A binder for this site on the D-serine deaminase-like pyridoxal phosphate-dependent protein of Actinoplanes faced a surface of mixed chemistry, with charged side chains beside apolar ones across helices, strands and loops. Covering apolar surface can favor association, but any polar group buried along the way needs a partner to replace the water it loses.

Target sequence: MTAAPERVGLEDFELHSPVRPKNVLEAMRREAERHKALLGEGRTLVPNRYTVGLSAYDHRRWAPHATQLAQDLAVHQAALIADQAWIVYGDVSVEIFVLEDLDTGTFRVAALLEPDPPPLVSFGDEAVATLVSAEGQVWPLSAGLTVLGRDRQSGVRLRDPGVSRRHLILEAADDRITLTDLGSHNGTRVNGHPVATVDLRPGDVIEVGGTHLTLRSAT

The starting design was a 64-residue minibinder: MKSKMSGDPSFVKDEKLRKEMEKAIKEDEPSKYNQLLVKWIAENGIPDNELYFDVEFETTYTVN

Structure prediction before any mutation:
Amino acid sequence: MTAAPERVGLEDFELHSPVRPKNVLEAMRREAERHKALLGEGRTLVPNRYTVGLSAYDHRRWAPHATQLAQDLAVHQAALIADQAWIVYGDVSVEIFVLEDLDTGTFRVAALLEPDPPPLVSFGDEAVATLVSAEGQVWPLSAGLTVLGRDRQSGVRLRDPGVSRRHLILEAADDRITLTDLGSHNGTRVNGHPVATVDLRPGDVIEVGGTHLTLRSAT
Amino acid sequence: MKSKMSGDPSFVKDEKLRKEMEKAIKEDEPSKYNQLLVKWIAENGIPDNELYFDVEFETTYTVN
């Protein structure tokens, strides 16, 4: 008879990493303080979204536990915010990314005010394919050009700091989907191979920064 | 500790408010930027999810 563990605290992870979870939590606390907005009447608003960029070395050691570490960091940050009687515009969330250009022992934190996302809408009738992340997020692809990148105008917008603002384009025409890298800083891989331009097939895995996206047919 | 700014508040039509927000970005003052953003939201409603993602304040930390 086996009981599943309910939740693991930050100190329960046996990481051999120069950047420790407590270092990141401390930085997140500083960023909340640094970003606070005074609303008047004693109310203080702080960011609810945190992105954490780790070096390749540190990220490799975090990766087996990354989902749980991100959840635990978010829970601890939410508890800090509640203890301070601060306000947030949405759920506290943490996302962890690799930044290949960081030195070991260096990390980045970005903090944003991000209200709850709008409800999902169906694009089934108009999509020719979809991209699906490892976490299950879905982007429909329409016929024509779709930009993938960090820029807010991207049709597939990723918040991974290892992704360029305009990283690549996807062109869907005549039952073909062609990927073209736009000179991205970190490059693009498809099924583990670096590419400049490639025709995609359903099941192909696109890697940009630390993000993996699987192409699915729209059927 | 190093900070880096990206993005611009071009979604703000009120020129006075936009220039104040641009100054907060230039001077790396995220608290001031967020106070101005909240003022904009009070007058215009919560923006589409794409607008406020254009401005990020990143801070780089080093463990000793």

All structures and binding effects were computed rather than measured. Each candidate was made from, and compared with, the best design so far, termed the baseline.

## Candidate 1: positions 35 and 51

Given Gln35→Asp + Leu51→Met, predicted binding dropped sharply. Gln35, in the binder's second helix, had rested on target Ala37 and hydrogen-bonded to the backbone of target Leu38, while Leu51, in a loop, had no steady partner. Aspartate is shorter and lacks an amide donor, so it may have forfeited that bond, although the candidate could not be placed reliably enough to tell.

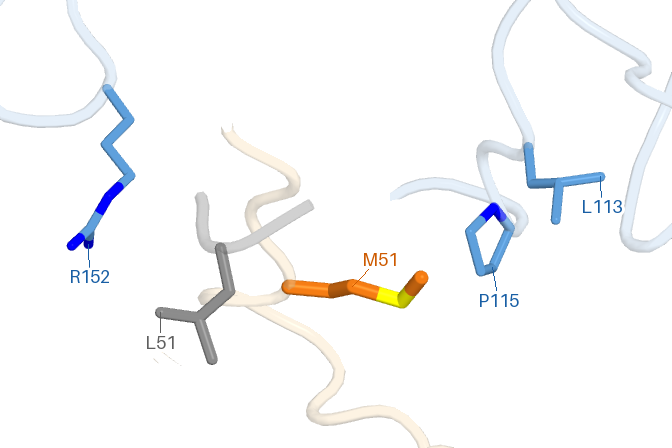
Leu51→Met laid onto the earlier pose near target Leu113, Pro115 and Arg152, with the old side chain gray, the new one orange and target residues blue. Each close-up shows one of several predicted models, with close polar atoms joined by dashes; only those that persist from model to model count as bonds in the text.

## Candidate 2: positions 28, 31, 59 and 61

After Asp28→Glu + Ser31→Tyr + Thr59→Ile + Tyr61→Trp, computed binding deteriorated greatly. Binder Asp28 had formed a salt bridge with target Arg34, and binder Ser31 had bonded to the neighboring target backbone. In the binder's second strand, Thr59 and Tyr61 had paired with the backbone of target Val109 and Phe107, and both had hydrogen-bonded to target Glu31. Added bulk and the loss of these hydroxyls were plausible causes, but no dependable pose emerged to distinguish them.

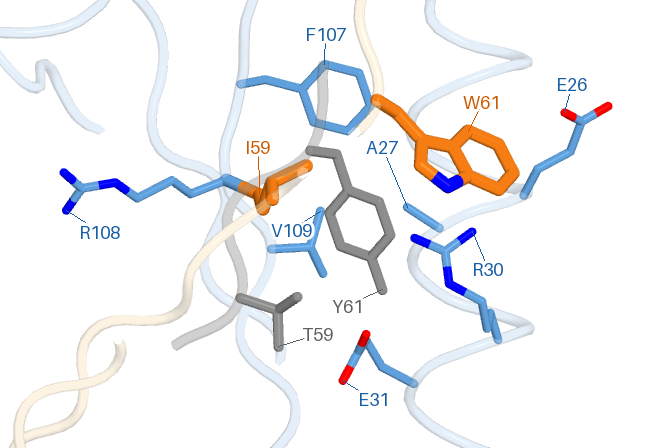
Tyr61→Trp and Thr59→Ile beside target Ala27, Arg30, Glu31, Phe107 and Val109.

## Candidate 3: positions 35 and 51

Carrying Gln35→Tyr + Leu51→Ile, the binder was predicted to bind worse than the baseline. Its placement was uncertain. The second substitution retained apolar character, whereas the first exchanged a flexible amide for a rigid ring that may have been unable to bond to the backbone of target Leu38.

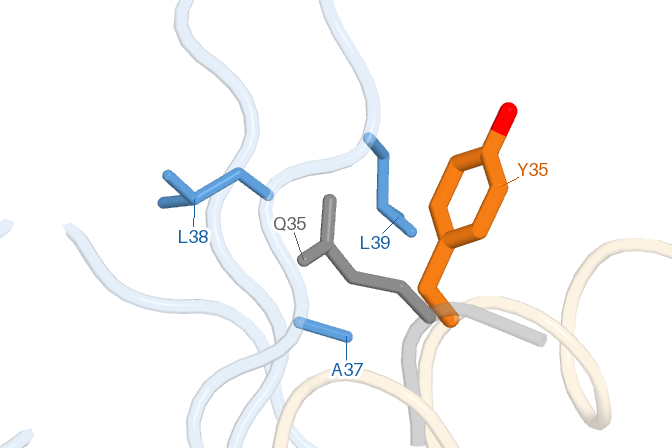
Gln35→Tyr beside target Ala37, Leu38 and Leu39.

## Candidate 4: positions 51, 52, 53 and 57

With Leu51→Phe + Tyr52→Leu + Phe53→Leu + Phe57→Ile, modelled binding fell steeply. Binder Tyr52 had lain against target Glu114 and Pro115, binder Phe53 against Glu114, and binder Phe57 against target His35. Branched aliphatic side chains may have reproduced these flat contacts poorly, though the unresolved pose left the cause open.

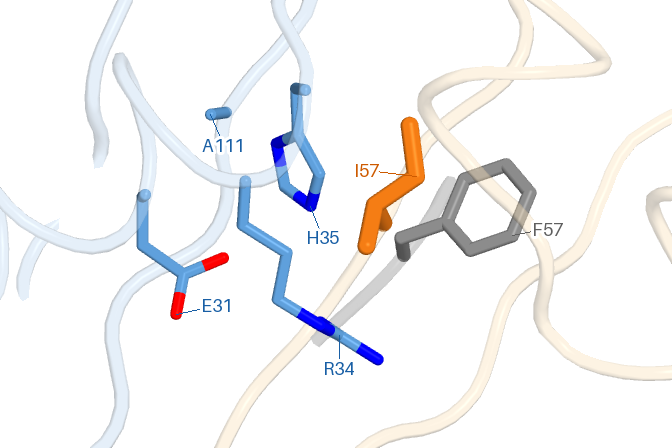
Phe57→Ile near target Glu31, Arg34, His35 and Ala111.

## Candidate 5: positions 52 and 58

Predicted binding after Tyr52→His + Glu58→Asp deteriorated markedly. No trustworthy arrangement of the complex was found. Histidine offered a smaller, more polar ring to target Pro115, and aspartate shortened a binder strand residue that had only grazed target Arg108, Val109 and Ala110. Either could have contributed.

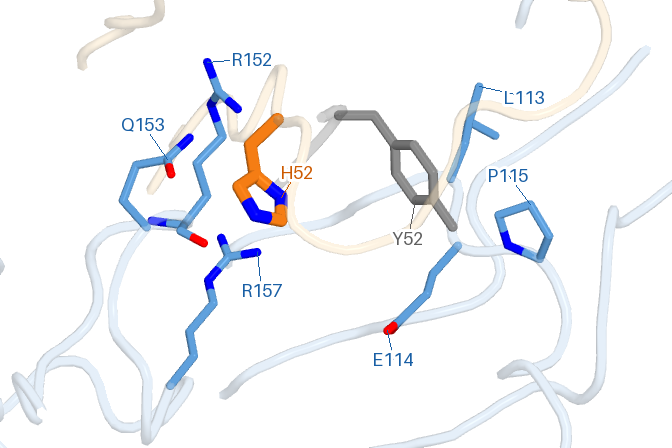
Tyr52→His laid onto the earlier pose near target Leu113, Glu114, Pro115 and Arg152.

## Candidate 6: positions 34 and 53

The binder carrying Asn34→Tyr + Phe53→Arg was expected to bind far worse than the baseline. Asn34, in the binder's second helix, had bonded to the backbone of target His35 and touched target Leu113. Tyrosine may have crowded this space, and arginine brought a long, charged side chain into the binder's loop. Without a credible pose, neither effect could be established.

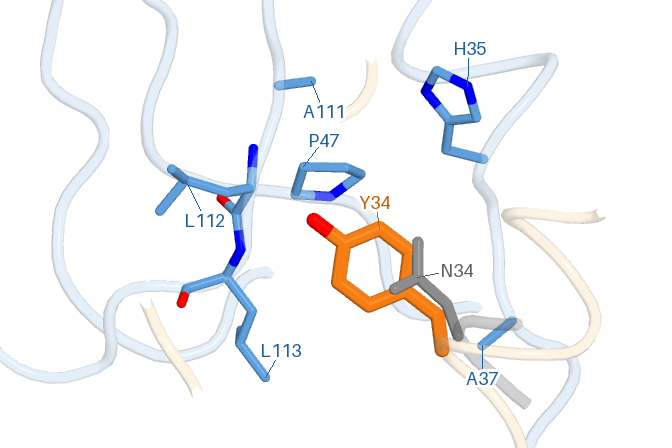
Asn34→Tyr among target His35, Ala37, Ala111 and Leu113.

## Candidate 7: positions 28, 49, 53 and 60

Given Asp28→Leu + Asn49→Ser + Phe53→Asn + Thr60→Asp, predicted binding rose. On the binder strand, Asp60 replaced threonine's hydrogen bond to target Arg108 with a salt bridge and also touched target Thr106. Nearby, binder Glu58 settled against Arg108 and binder Thr62 bonded to Thr106.

Binder Leu28 gave up the bridge to target Arg34, Asn53 lost the contact with target Glu114, and Ser49 merely brushed target Arg152. Charge pairing along the strand was thus a reasonable, though unisolated, explanation. All four substitutions entered the baseline.

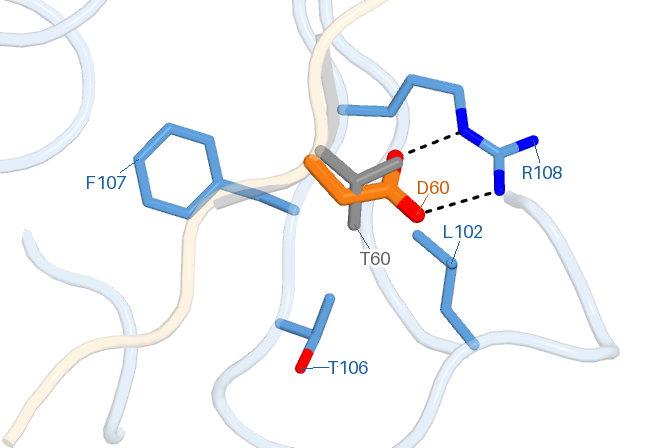
Thr60→Asp beside target Leu102, Thr106, Phe107 and Arg108.

## Candidate 8: positions 41 and 55

After Ile41→Met + Val55→Ile, computed binding improved. Met41, in the binder's second helix, kept isoleucine's contact with target Pro115 and extended to target Tyr89, as its longer, flexible side chain might allow. Binder Ile55, like the valine before it, only skimmed target Leu112, while binder Tyr61 gained contact with target Arg30. Both substitutions were retained, their shares of the gain unknown.

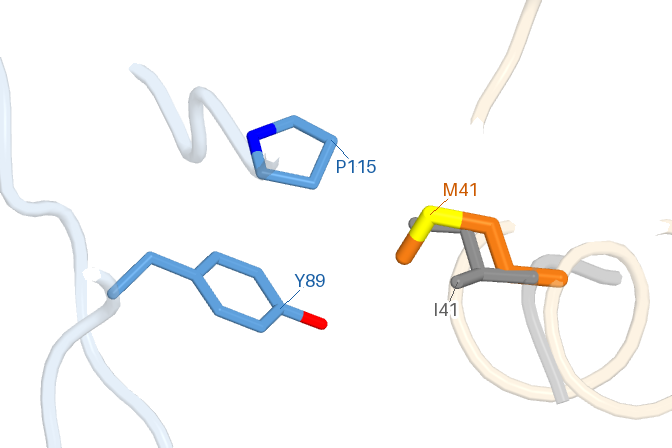
Ile41→Met beside target Tyr89 and Pro115.

## Candidate 9: positions 37 and 64

Carrying Leu37→Lys + Asn64→Gln, the binder was predicted to bind better than the baseline. Neither position, one helical and one terminal, steadily touched the target before or after, so direct contacts did not explain the result.

The pose shifted, however. Binder Asp48 met target Leu39 and formed a salt bridge with target Arg43, and binder Ser31 came against target His35. Binder Asn34 left target Leu113, and binder Met41 and Ile46 left target Pro115. This candidate became the baseline.

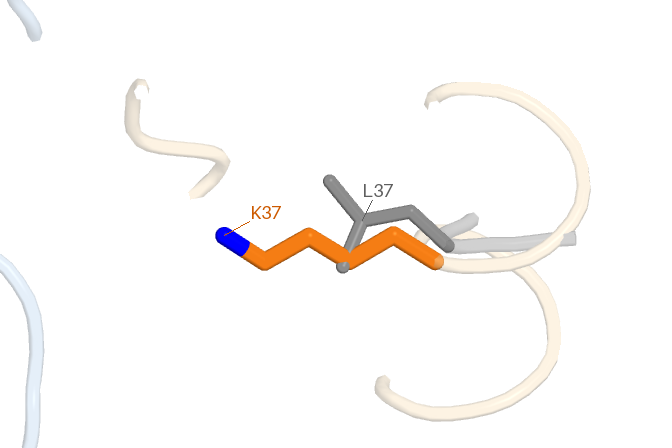
Leu37→Lys with the old binder laid onto the new pose and no target residue close enough to draw.

## Candidate 10: positions 10, 11, 59 and 63

With Ser10→Asn + Phe11→Leu + Thr59→Ser + Val63→Lys, modelled binding dropped heavily. Binder positions 10 and 11 had no stable partners either way, and Ser59 preserved threonine's bonds to target Glu31, Arg34 and Val109.

The clearest change was near the binder's C-terminus, where Val63 had nestled against target Pro18, Val19 and Asn23 and formed a backbone bond with target Gly105. Lysine lost these contacts and placed positive charge near target Arg20, making it the likeliest cause. The pose also moved, and binder Ser3 and Phe57 lost contact with target Arg34.

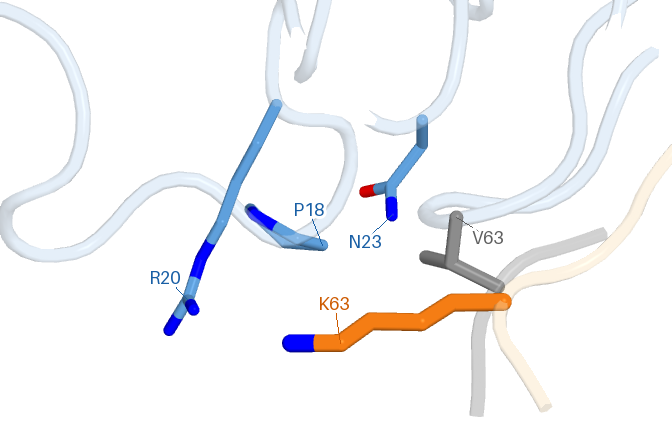
Val63→Lys near target Pro18, Arg20 and Asn23, with the old binder laid onto the new pose.

## Candidate 11: position 56

Predicted binding after Glu56→Lys remained comparable. The charge reversal removed this strand residue's salt bridge to target Arg165, and the bridge from binder Glu58 to target Arg108 disappeared as the pose shifted. These ion pairs apparently contributed little net benefit, perhaps because water competed for them. The baseline was kept.

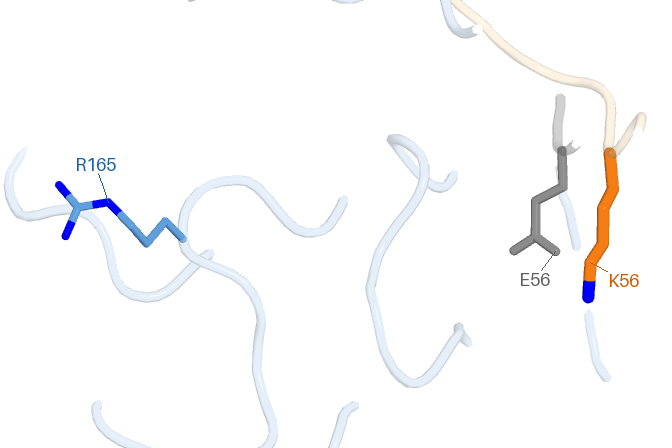
Glu56→Lys near target Arg165.

## Candidate 12: position 51

Carrying Leu51→Thr, the binder was expected to bind much worse than the baseline. Although initially without a steady partner, binder Leu51 by now packed against target Leu45 and Leu113. The smaller, more polar threonine held neither, suggesting that this patch needed apolar bulk. The binder shifted, losing its Asp48 contacts with target Leu39 and Arg43, and renewed contacts with target Leu113 and Pro115 did not compensate.

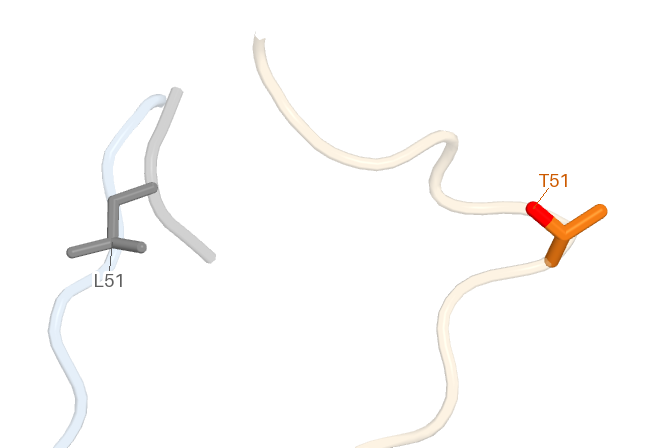
Leu51→Thr with the old binder laid onto the new pose and no target residue within drawing range.

## Candidate 13: positions 56 and 57

Given Glu56→Gln + Phe57→Ala, computed binding dropped. Binder Gln56 lost the bridge to target Arg165, and Ala57 made only glancing contacts where the ring had covered target Arg34 and His35. Since the bridge had been dispensable in candidate 11, removal of the ring was the more probable cause.

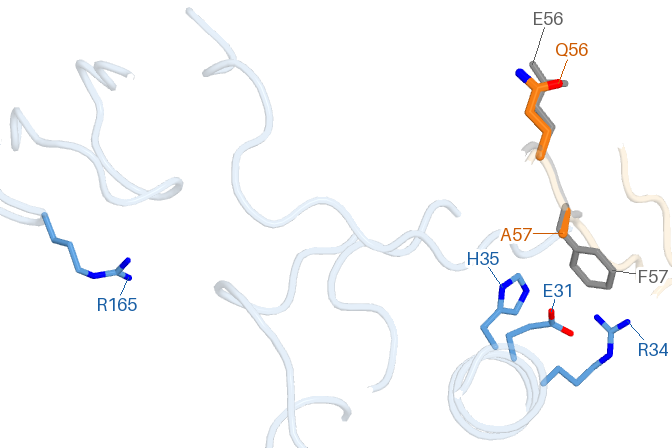
Phe57→Ala and Glu56→Gln with target Glu31, Arg34, His35 and Arg165.

## Candidate 14: position 53

After Asn53→Ser, predicted binding improved. In the baseline pose, this binder loop residue touched target Leu112 and Leu113 and formed a backbone-to-backbone bond with the latter. Serine kept that bond and the Leu112 contact, and added a hydrogen bond to the Leu113 backbone. Its short hydroxyl side chain presumably suited the close approach of the two chains, and it was carried forward.

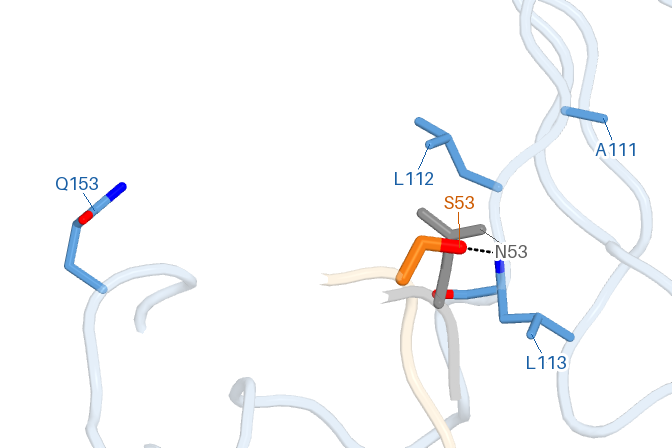
Asn53→Ser beside target Ala111, Leu112, Leu113 and Gln153.

## Candidate 15: positions 35 and 53

With Gln35→Ile + Ser53→Val, the binder was modelled to bind worse than the baseline. Binder Ile35 touched target Ala37 and Leu38, and Val53 touched target Leu113, but both positions lost their hydrogen bonds to the target backbone and the pose moved. Apolar packing seemed an inadequate replacement for those bonds.

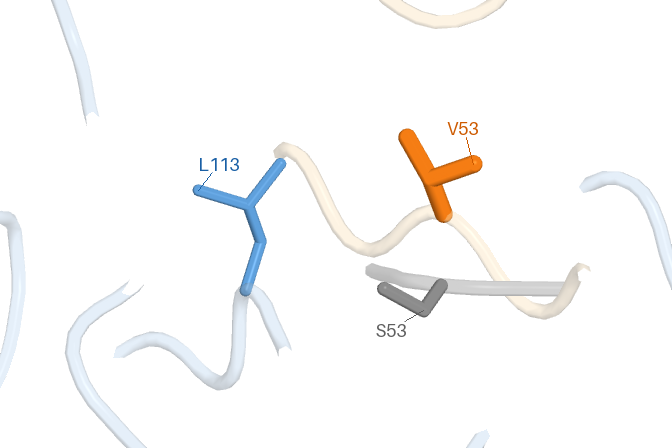
Ser53→Val near target Leu113, with the old binder laid onto the new pose.

## Candidate 16: position 40

Given Trp40→Met, predicted binding stayed about level. The binder helix lost its contact with target Phe123, and binder Tyr52 exchanged target Pro115 for Arg152, while binder Glu56 bridged to target Arg165. The aromatic contact was either minor or offset by these changes, and the baseline was unchanged.

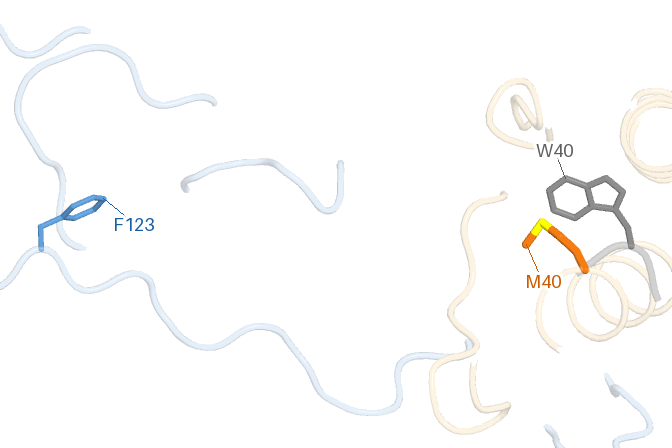
Trp40→Met near target Phe123.

## The resulting interface

Candidate 14 was the best design overall, with a confidently modelled interface and predicted binding far better than at the start. It carried Asp28→Leu + Leu37→Lys + Ile41→Met + Asn49→Ser + Phe53→Ser + Val55→Ile + Thr60→Asp + Asn64→Gln.

Its sequence was: MKSKMSGDPSFVKDEKLRKEMEKAIKELEPSKYNQLKVKWMAENGIPDSELYSDIEFETDYTVQ

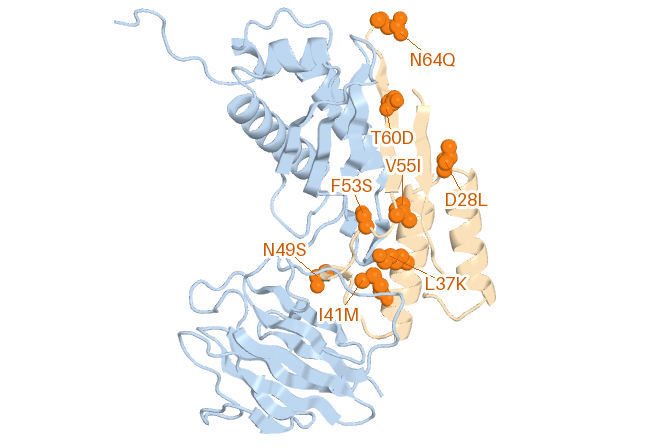
The whole final complex, with the target pale blue, the binder pale orange and side chains that differ from the start as orange spheres.

The predictions favored a binder strand paired with the backbone of target Phe107 and Val109. Along it, they favored an aromatic ring at position 57 against target Arg34 and His35, hydroxyls at 59 and 61 for target Glu31, an acid at 60 for target Arg108, and a compact apolar residue at 63 against target Pro18 and Val19. Elsewhere, the favored design placed amides at 34 and 35 against the target backbone, an acid at 48 beside target Arg43, and a ring at 52 on target Pro115.

Most of these preferences were inferred from combined substitutions. The most direct evidence supported leucine at binder position 51, against target Leu45 and Leu113, and serine at 53, bonded to the Leu113 backbone, while positions 40 and 56 each tolerated a replacement. The predictions argued against a small polar residue at 51 and, less directly, against positive charge near target Arg20 or trading hydrogen bonds to the target backbone for bulk.